# Mutations at the interface of a minibinder and a MarR family regulator

The target was a MarR family winged helix-turn-helix transcriptional regulator.

Target sequence: MSQDPALAVHRLASELDQAADAMLLARFGISQSRYRLLHALRHGQTSTQHALAVELGVSDAVVSRMLPALISNDWCQVENDPSHGRRRLVELTPAGAELQNACTHFLVHAFSGASQDAGVDVSRLLADIEALTRQIRRSMQLGRRAAPEMPVRE

Starting sequence of the 91-residue minibinder: GLEELKREAERLAESGENDKERVSRIAASILTRLLRFVKESGIDDEEKRLLIRAIEWMLNQIYQGSSESPKEIIEIAQTLLKVADQYARNN

Predicted starting complex, target first:
């Protein structure tokens, strides 16, 4: 086999990140990382900074550093939890929700267009990605010889 | 500087210009000068890199005959100028 599938996936992810940053910044004035935070809020219930950090796979400090810019742009707001006195909750503003929706719709359409040009069925691709993710997670949790581990690059 | 480029983009938007070649030429001129401003600016290195990438992406789209309409090209130029202004004021 002349190509390592795991490395190919990582290269695709890198290309997607770079394209999303360029296109989102040019069209909407928002970086991809900030868009991801807004996206997490849209799909979640009321969120603490810690819950956002867990969902995004980043540290609490990273989320804490991102919030001031989002607040100053009126995309997010922080409210006190009336039942927990000292707990802060992060919420989308109406402008943030509109922006998040517009960014998501744009990115979905751009990905679908690129997939059509490449002859790739997006629904099949998503299903295959999810199946592989579940299988890998299961194998790592069991710690047994159920399935081969993903290749590790040296 | 940056205020002059913003006024140029605003005048283009207000002109109602509808010729894609003319709009593209004017927008590319504005974006090329914005690119130079950003590269020479004191903007934080991470923000500078993101902004350069977005400006260069849009210039490439224009030079390759982008599918964007004249209105969309103008809006992108104005957005990139707004982002550059925000980043310059924050650093």
């Amino acid at each position: 086999m002349s190509q390592d599938p795991a490395l190919a996936v990582h290269r695709l992810a890198s290309e997607l990140d770079q394209a999303a940053d360029a296109m989102l910044l040019a069209r909407f004035g928002i970086s991809q990382s900030r868009y991801r935070l807004l996206h997490a809020l849209r799909h979640g219930q009321t969120s603490t900074q810690h819950a956002l950090a867990v969902e995004l796979g980043v540290s609490d400090a990273v989320v804490s550093r991102m919030l001031p810019a989002l607040i100053s742009n009126d995309w997010c707001q922080v409210e006190n939890d009336p039942s927990h006195g000292r707990r802060r909750l992060v919420e989308l503003t109406p402008a943030g929700a509109e922006l998040q929706n517009a960014c998501t719709h744009f990115l979905v359409h751009a990905f679908s267009g690129a997939s059509q040009d490449a002859g790739v069925d997006v629904s099949r691709l998503l299903a295959d990605i999810e199946a592989l993710t579940r299988q890998i997670r299961r194998s790592m949790q069991l710690g047994r010889r159920a399935a081969p581990e993903m290749p590790v690059r040296e | 500087g940056l205020e002059e480029l913003k006024r140029e983009a605003e005048r283009l938007a207000e002109s109602g210009e509808n010729d894609k070649e003319r709009v593209s030429r004017i927008a590319a001129s504005i974006l090329t000068r914005l690119l130079r401003f950003v590269k020479e600016s004191g903007i934080d290195d991470e923000e500078k890199r993101l902004l350069i990438r977005a400006i260069e992406w849009m210039l490439n789209q224009i030079y390759q005959g982008s599918s964007e309409s004249p209105k969309e090209i103008i809006e992108i130029a104005q957005t990139l100028l707004k982002v550059a202004d925000q980043y310059a004021r924050n650093n």

All structures and outcomes described here were computed predictions for the binding interface, and none was measured.

## The binder's loop and fourth helix

In the first trial, E68F improved predicted target engagement relative to the starting design. The glutamate, in a binder loop, had formed a salt bridge with target R27, whereas the phenylalanine made no consistent contact with the target in this model. The contacts therefore did not explain the gain. E68F was carried forward into the parent sequence, the best design at any given point.

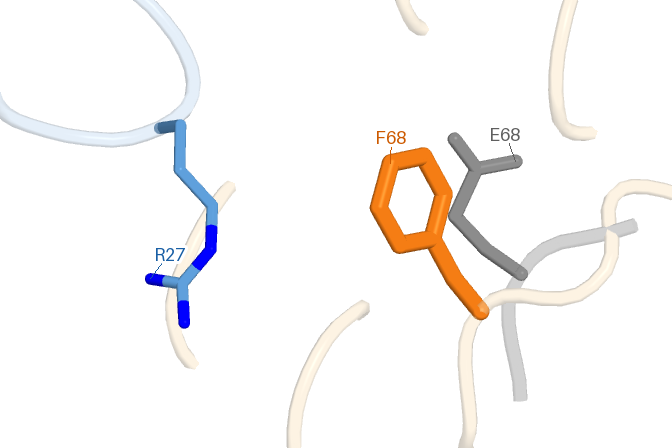
The E68F site with target R27, showing the old side chain in gray, the new one in orange and the target residue in blue. In every panel, a dashed line is a polar contact in that particular model; some don't hold up in repeat predictions, and the text doesn't count them.

The predicted effect of Q86E on binding, judged against the parent sequence, was roughly neutral. On binder helix 4, Q86 had only grazed target N73, and the glutamate found no lasting partner. A salt bridge appeared elsewhere, between binder E72 and target R27, without evident benefit, and the mutation was not kept.

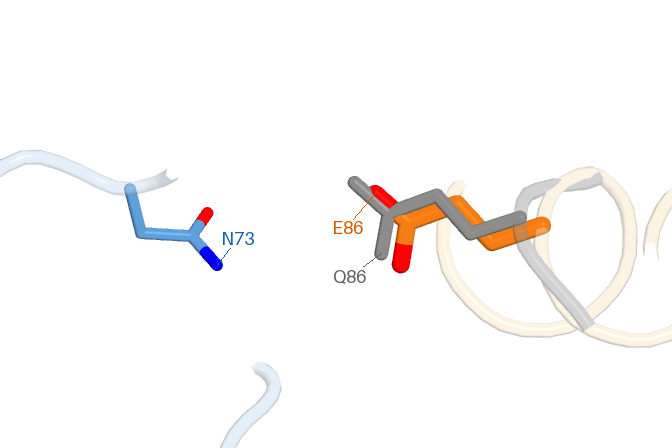
The Q86E mutation, drawn with target N73.

With V83Y in place, the binder was predicted to underperform the parent sequence. The valine on helix 4 had rested against target L25 and G29, but the tyrosine retained only L25. Its large ring probably fitted less well beside the glycine, where the target backbone is exposed. New contacts from binder W57 to target F106 and from binder E75 to target R27 did not compensate, so valine stayed.

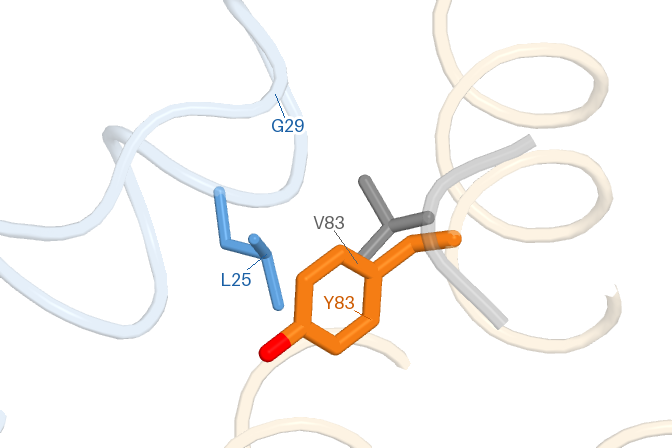
The V83Y mutation beside target L25 and G29.

## The third helix and positions around the contact face

Introducing R53V and A54M together gave a far weaker predicted binder. On helix 3, R53 had lain against target Q18, and A54 against target A22 and L25. The variant could not be placed reliably on the target and was discarded. Alanine lets helices approach closely, so methionine may have forced them apart, although the loss of the arginine could also have mattered.

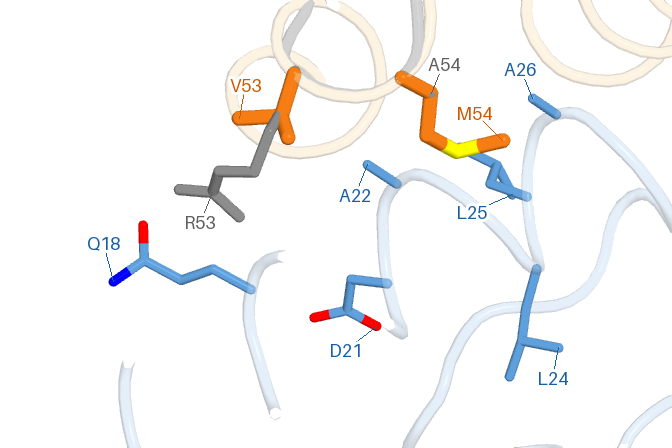
A54M and R53V laid onto the earlier design's pose, with target Q18, D21, A22, L24, L25 and A26.

The combination of E10N, D44Q and M58A improved predicted engagement over the parent sequence. These positions lay in binder helix 1, a loop and helix 3, respectively, and none held a stable contact with the target before or after mutation. Binder E75 gained a salt bridge to target R27, but that bridge had also appeared with V83Y and was no guarantee of improvement. The benefit was presumably indirect and could not be assigned to one mutation. All three entered the parent sequence.

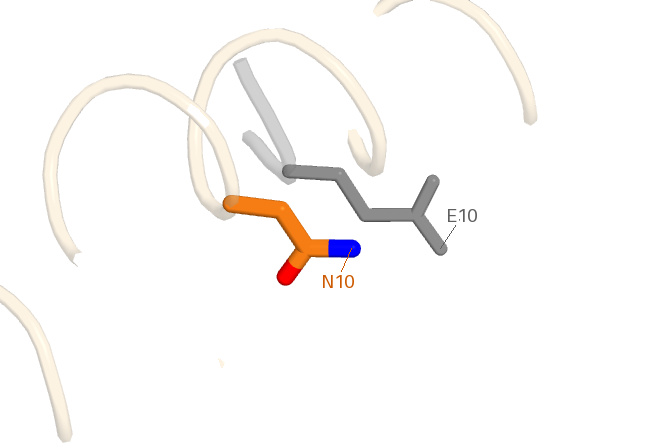
The E10N site, with no target residue near enough to be drawn.

The effect of L51Q, E72M and L80F on computed binding was a large reduction. L51 on binder helix 3 had brushed target L25, while on helix 4, E72 had paired with target R27 and L80 had covered target A26. No dependable binding arrangement emerged, and the set was dropped. Removing a complementary charge and crowding the small alanine with a ring were both plausible causes.

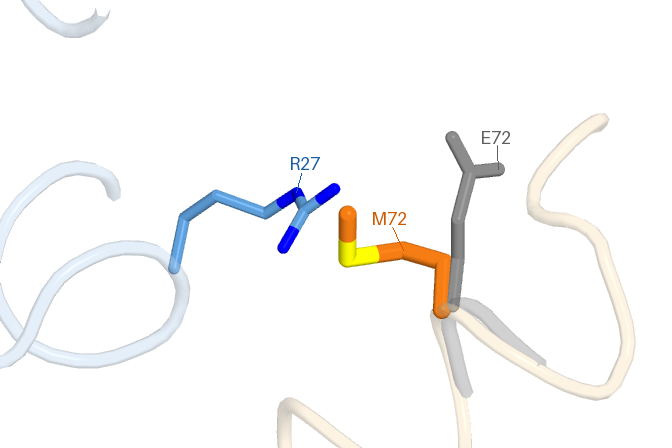
E72M superimposed on the earlier design's pose, with target R27.

Carrying R53S, W57V and V83Q, the binder fell far short of the parent sequence in the prediction. Binder W57 had spanned target M23, A26 and F106 from helix 3, V83 had met target L25 and G29, and R53 had by then only skimmed target Q18 and A22. The variant's position on the target was uncertain. Valine offers much less surface than tryptophan and glutamine is polar, so lost hydrophobic packing was a likely reason. None of the three was retained.

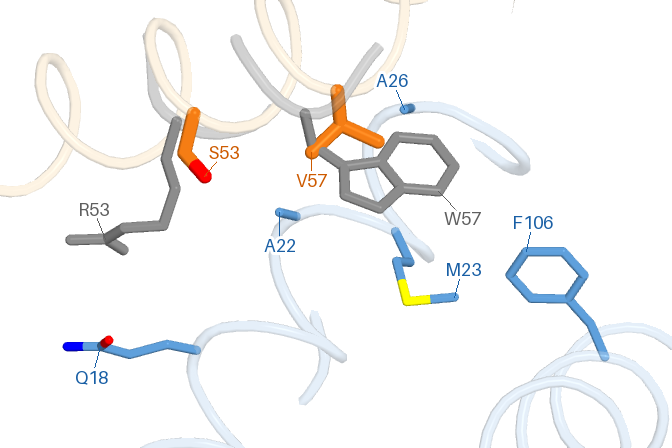
W57V and R53S, shown with target Q18, A22, M23, A26 and F106.

## The fourth helix opposite target L25 to G29

Swapping in Y87F left a design expected to bind much like the parent sequence. The tyrosine on helix 4 had made marginal contact with target L25, and the phenylalanine made none that persisted. The hydroxyl group thus appeared to contribute little, and the parent sequence was unchanged.

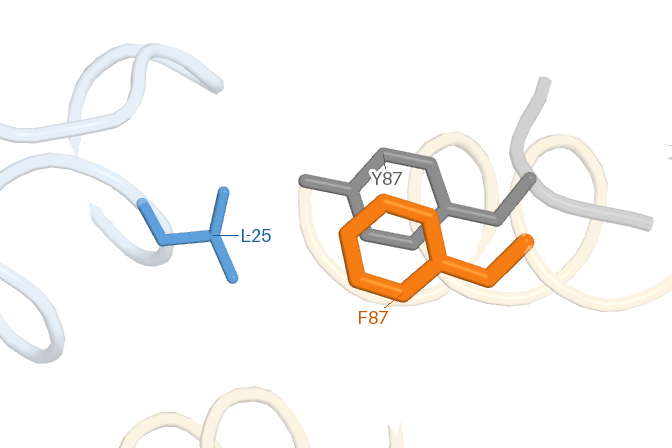
The Y87F mutation with target L25.

Predicted engagement with T79N, K82R and Y87F, all on helix 4, was comparable to that of the parent sequence. Binder T79 had sat against target A26 and F28. The asparagine instead hydrogen-bonded to the backbone of target A26 and R27 and touched G29, while binder L50 gained contact with target A22. Neither R82 nor F87 engaged the target steadily. Backbone carbonyls at the end of a helix are natural partners for an amide, but the new bonds may merely have offset the lost packing. The mutations were not adopted.

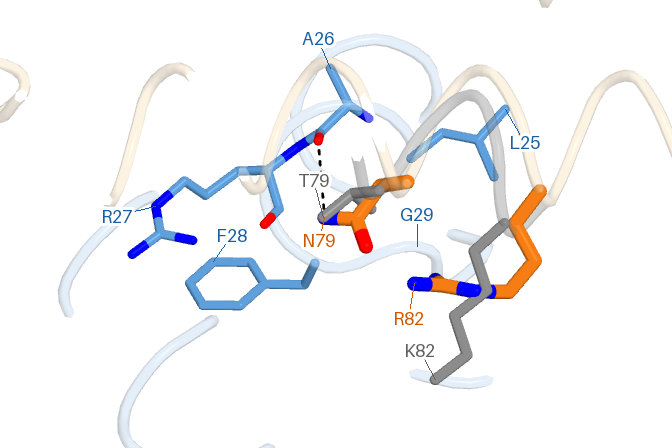
T79N and K82R, drawn with target L25 through G29.

Judged against the parent sequence, E72L and L80P reduced modelled binding. Binder L72 leaned on target R27 in place of the former salt bridge, and P80 still reached target A26, as the leucine had. Binder A54 gained contact with A26, but binder I76 lost it, and binder F68 lost a contact with target F106 that was present in the parent sequence by this stage. Proline may have distorted helix 4, although its effect could not be separated from the lost charge. Both were set aside.

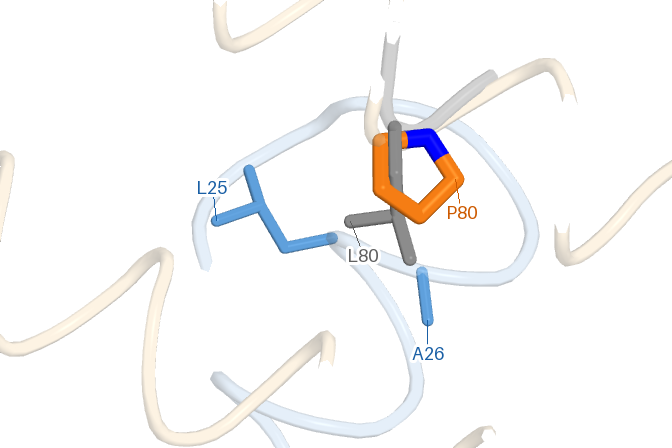
The L80P mutation with target L25 and A26.

With L50Y and T79W in place, the binder was predicted to perform far below the parent sequence. L50 on helix 3 had contacted target D21 and L25, and T79 had contacted target A26 and F28. The variant had no trustworthy bound pose and was rejected. Either aromatic ring might have been too bulky for its site.

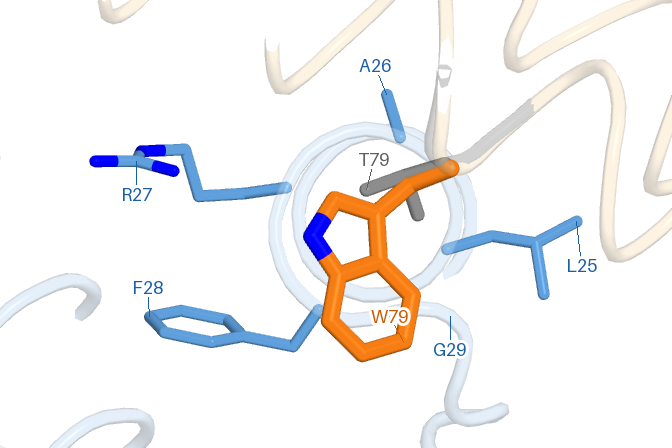
T79W laid onto the earlier design's pose, with target L25 through G29.

## The charged target residues D21 and R27

Substituting L50Q, F68M and I76R produced a much weaker binder in the model. Binder Q50 kept contact with target D21 but lost L25, and M68 gave up the contact with target F106. On helix 4, R76 still lay against target A26 and R27, as the isoleucine had, but it brought a positive charge close to R27, and the bridge from binder E75 disappeared. Repulsion and reduced hydrophobic contact may both have contributed. The parent sequence stood.

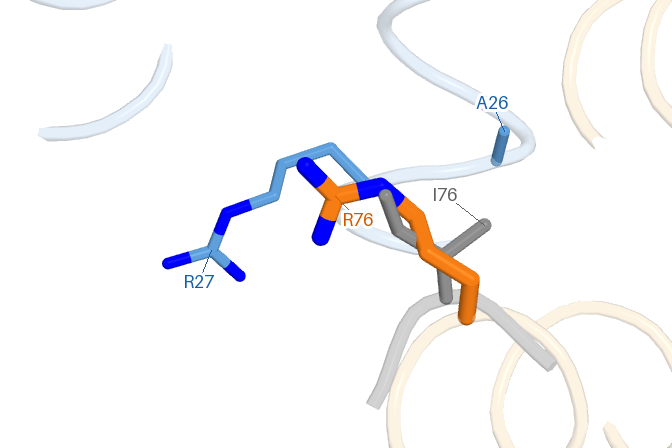
The I76R mutation beside target A26 and R27.

Together, E72D and I76K sharply reduced predicted engagement. Binder E72 had paired with target R27, and I76 had packed against target A26 and R27, but the variant could not be positioned with confidence. The shorter aspartate may have fallen out of reach, and lysine, like arginine in the preceding trial, would have faced a like charge. Neither mutation was isolated, and neither was kept.

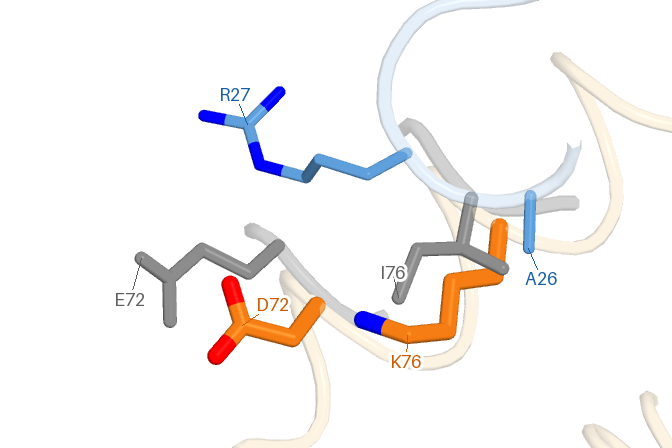
I76K and E72D, shown with target A26 and R27.

The predicted effect of L50R and K82R on binding was an improvement over the parent sequence. Where the leucine had simply touched target D21, binder R50 formed a salt bridge with it and still rested on target L25. Arginine seemed well suited here, since its aliphatic stem can lie along a leucine while its tip meets a carboxylate. Binder R82, like the lysine before it, had no stable target contact, and binder V83 loosened from L25. The contacts pointed to L50R, although it was not tested alone, and both mutations were carried forward.

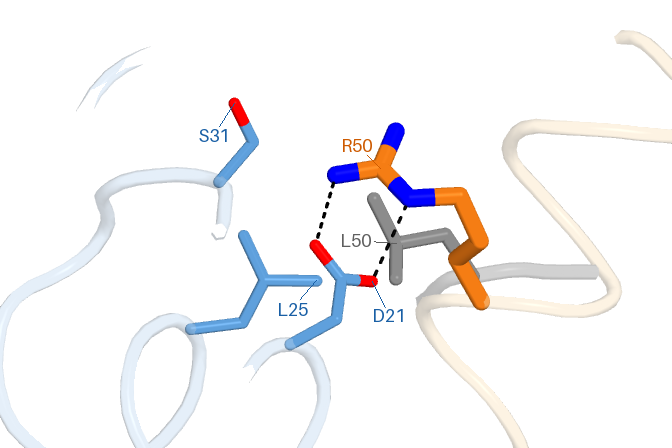
The L50R mutation with target D21, L25 and S31.

## The nonpolar surface around target L25 and A26

Bearing R53M, W57F and T79W, the binder greatly underperformed the new parent sequence in the prediction. No credible complex was obtained, and the mutations were discarded. Binder R53 had been only lightly in touch with target Q18 and A22. Phenylalanine may have covered target M23, A26 and F106 less fully than W57, and tryptophan may have crowded the threonine's site at target A26 and F28. T79W had also accompanied the large loss with L50Y, which was suggestive but not conclusive.

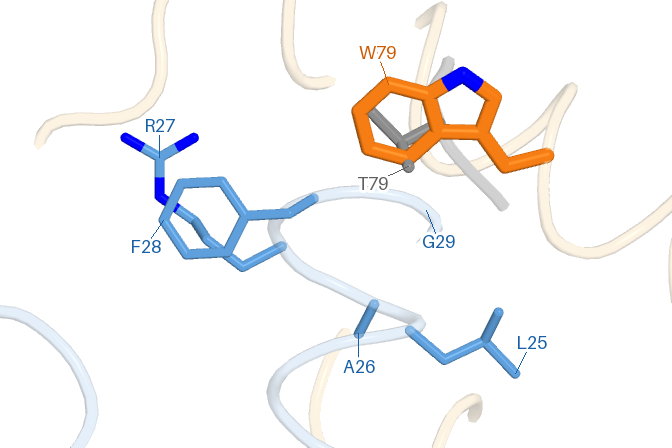
The T79W mutation, drawn with target L25 through G29.

Introducing R50M and V83L left a far weaker predicted binder. Binder M50 maintained contact with target L25 but could not form the salt bridge to D21. L83 packed against target L25 and G29, which the valine now only grazed, while binder T79 lost target F28. The result was consistent with a valuable charge pair at D21, though the larger leucine might also have displaced helix 4. Neither mutation was retained.

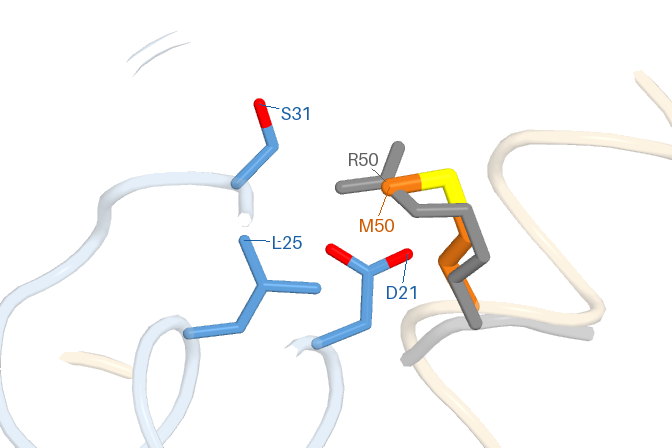
The R50M mutation with target D21, L25 and S31.

L80W greatly reduced predicted engagement relative to the parent sequence. The leucine on helix 4 had sat against target A26, and this single substitution left the binder without a reliable placement. The indole was probably too large for the closely packed space over the alanine, and leucine was kept.

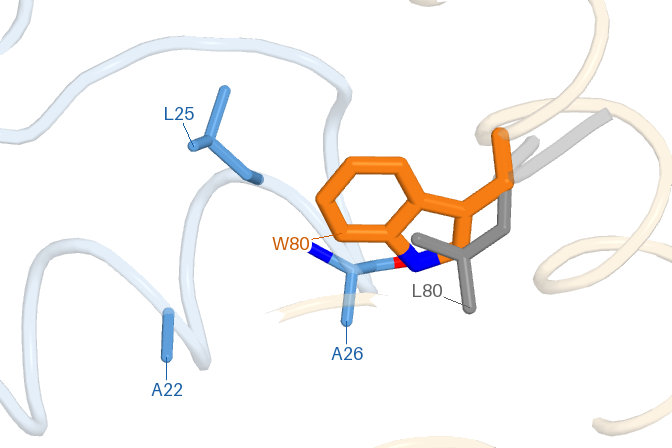
The L80W mutation with target A22, L25 and A26.

## The interface as a whole

The best design carried E10N, D44Q, L50R, M58A, E68F and K82R. It was predicted to bind far better than the starting design, and its interface was modelled with confidence.

Final sequence: GLEELKREANRLAESGENDKERVSRIAASILTRLLRFVKESGIQDEEKRRLIRAIEWALNQIYQGSSFSPKEIIEIAQTLLRVADQYARNN

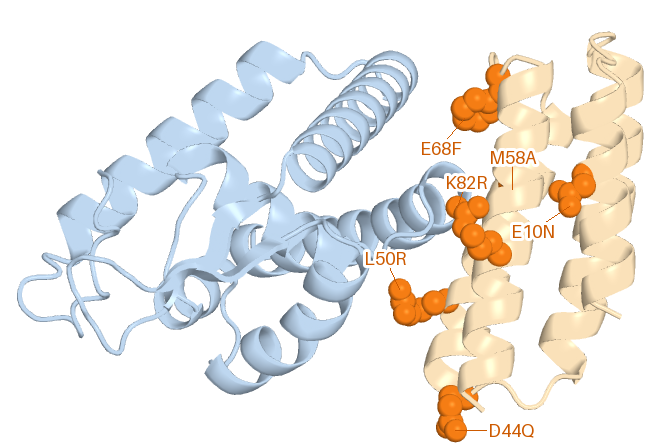
The whole final complex, with the target in pale blue, the binder in pale orange and the side chains that differ from the start as orange spheres.

The predictions favored a closely fitting, largely nonpolar face on binder helices 3 and 4. A small A54 met target A22 and L25, a broad aromatic W57 covered target M23, A26 and F106, and the aliphatic I76 and L80 gathered around target A26. F68 in the binder loop added a ring against target F106, although its benefit was seen before that contact. Binder position 79 appeared to suit a compact polar residue, either threonine or asparagine.

On either side of this patch, the predictions favored complementary charges: arginine at binder position 50 for target D21, and glutamates at binder positions 72 and 75 for target R27. The peripheral mutations Q86E and Y87F made little difference.

The clearest things to avoid were tryptophan at binder position 80 and tyrosine at 83, each of which lowered predicted binding on its own. Combined mutations argued, less directly, against a positive charge at 76, bulky residues at 54 or 79, a smaller residue at 57, proline at 80, and removal of the salt bridges at 50 or 72.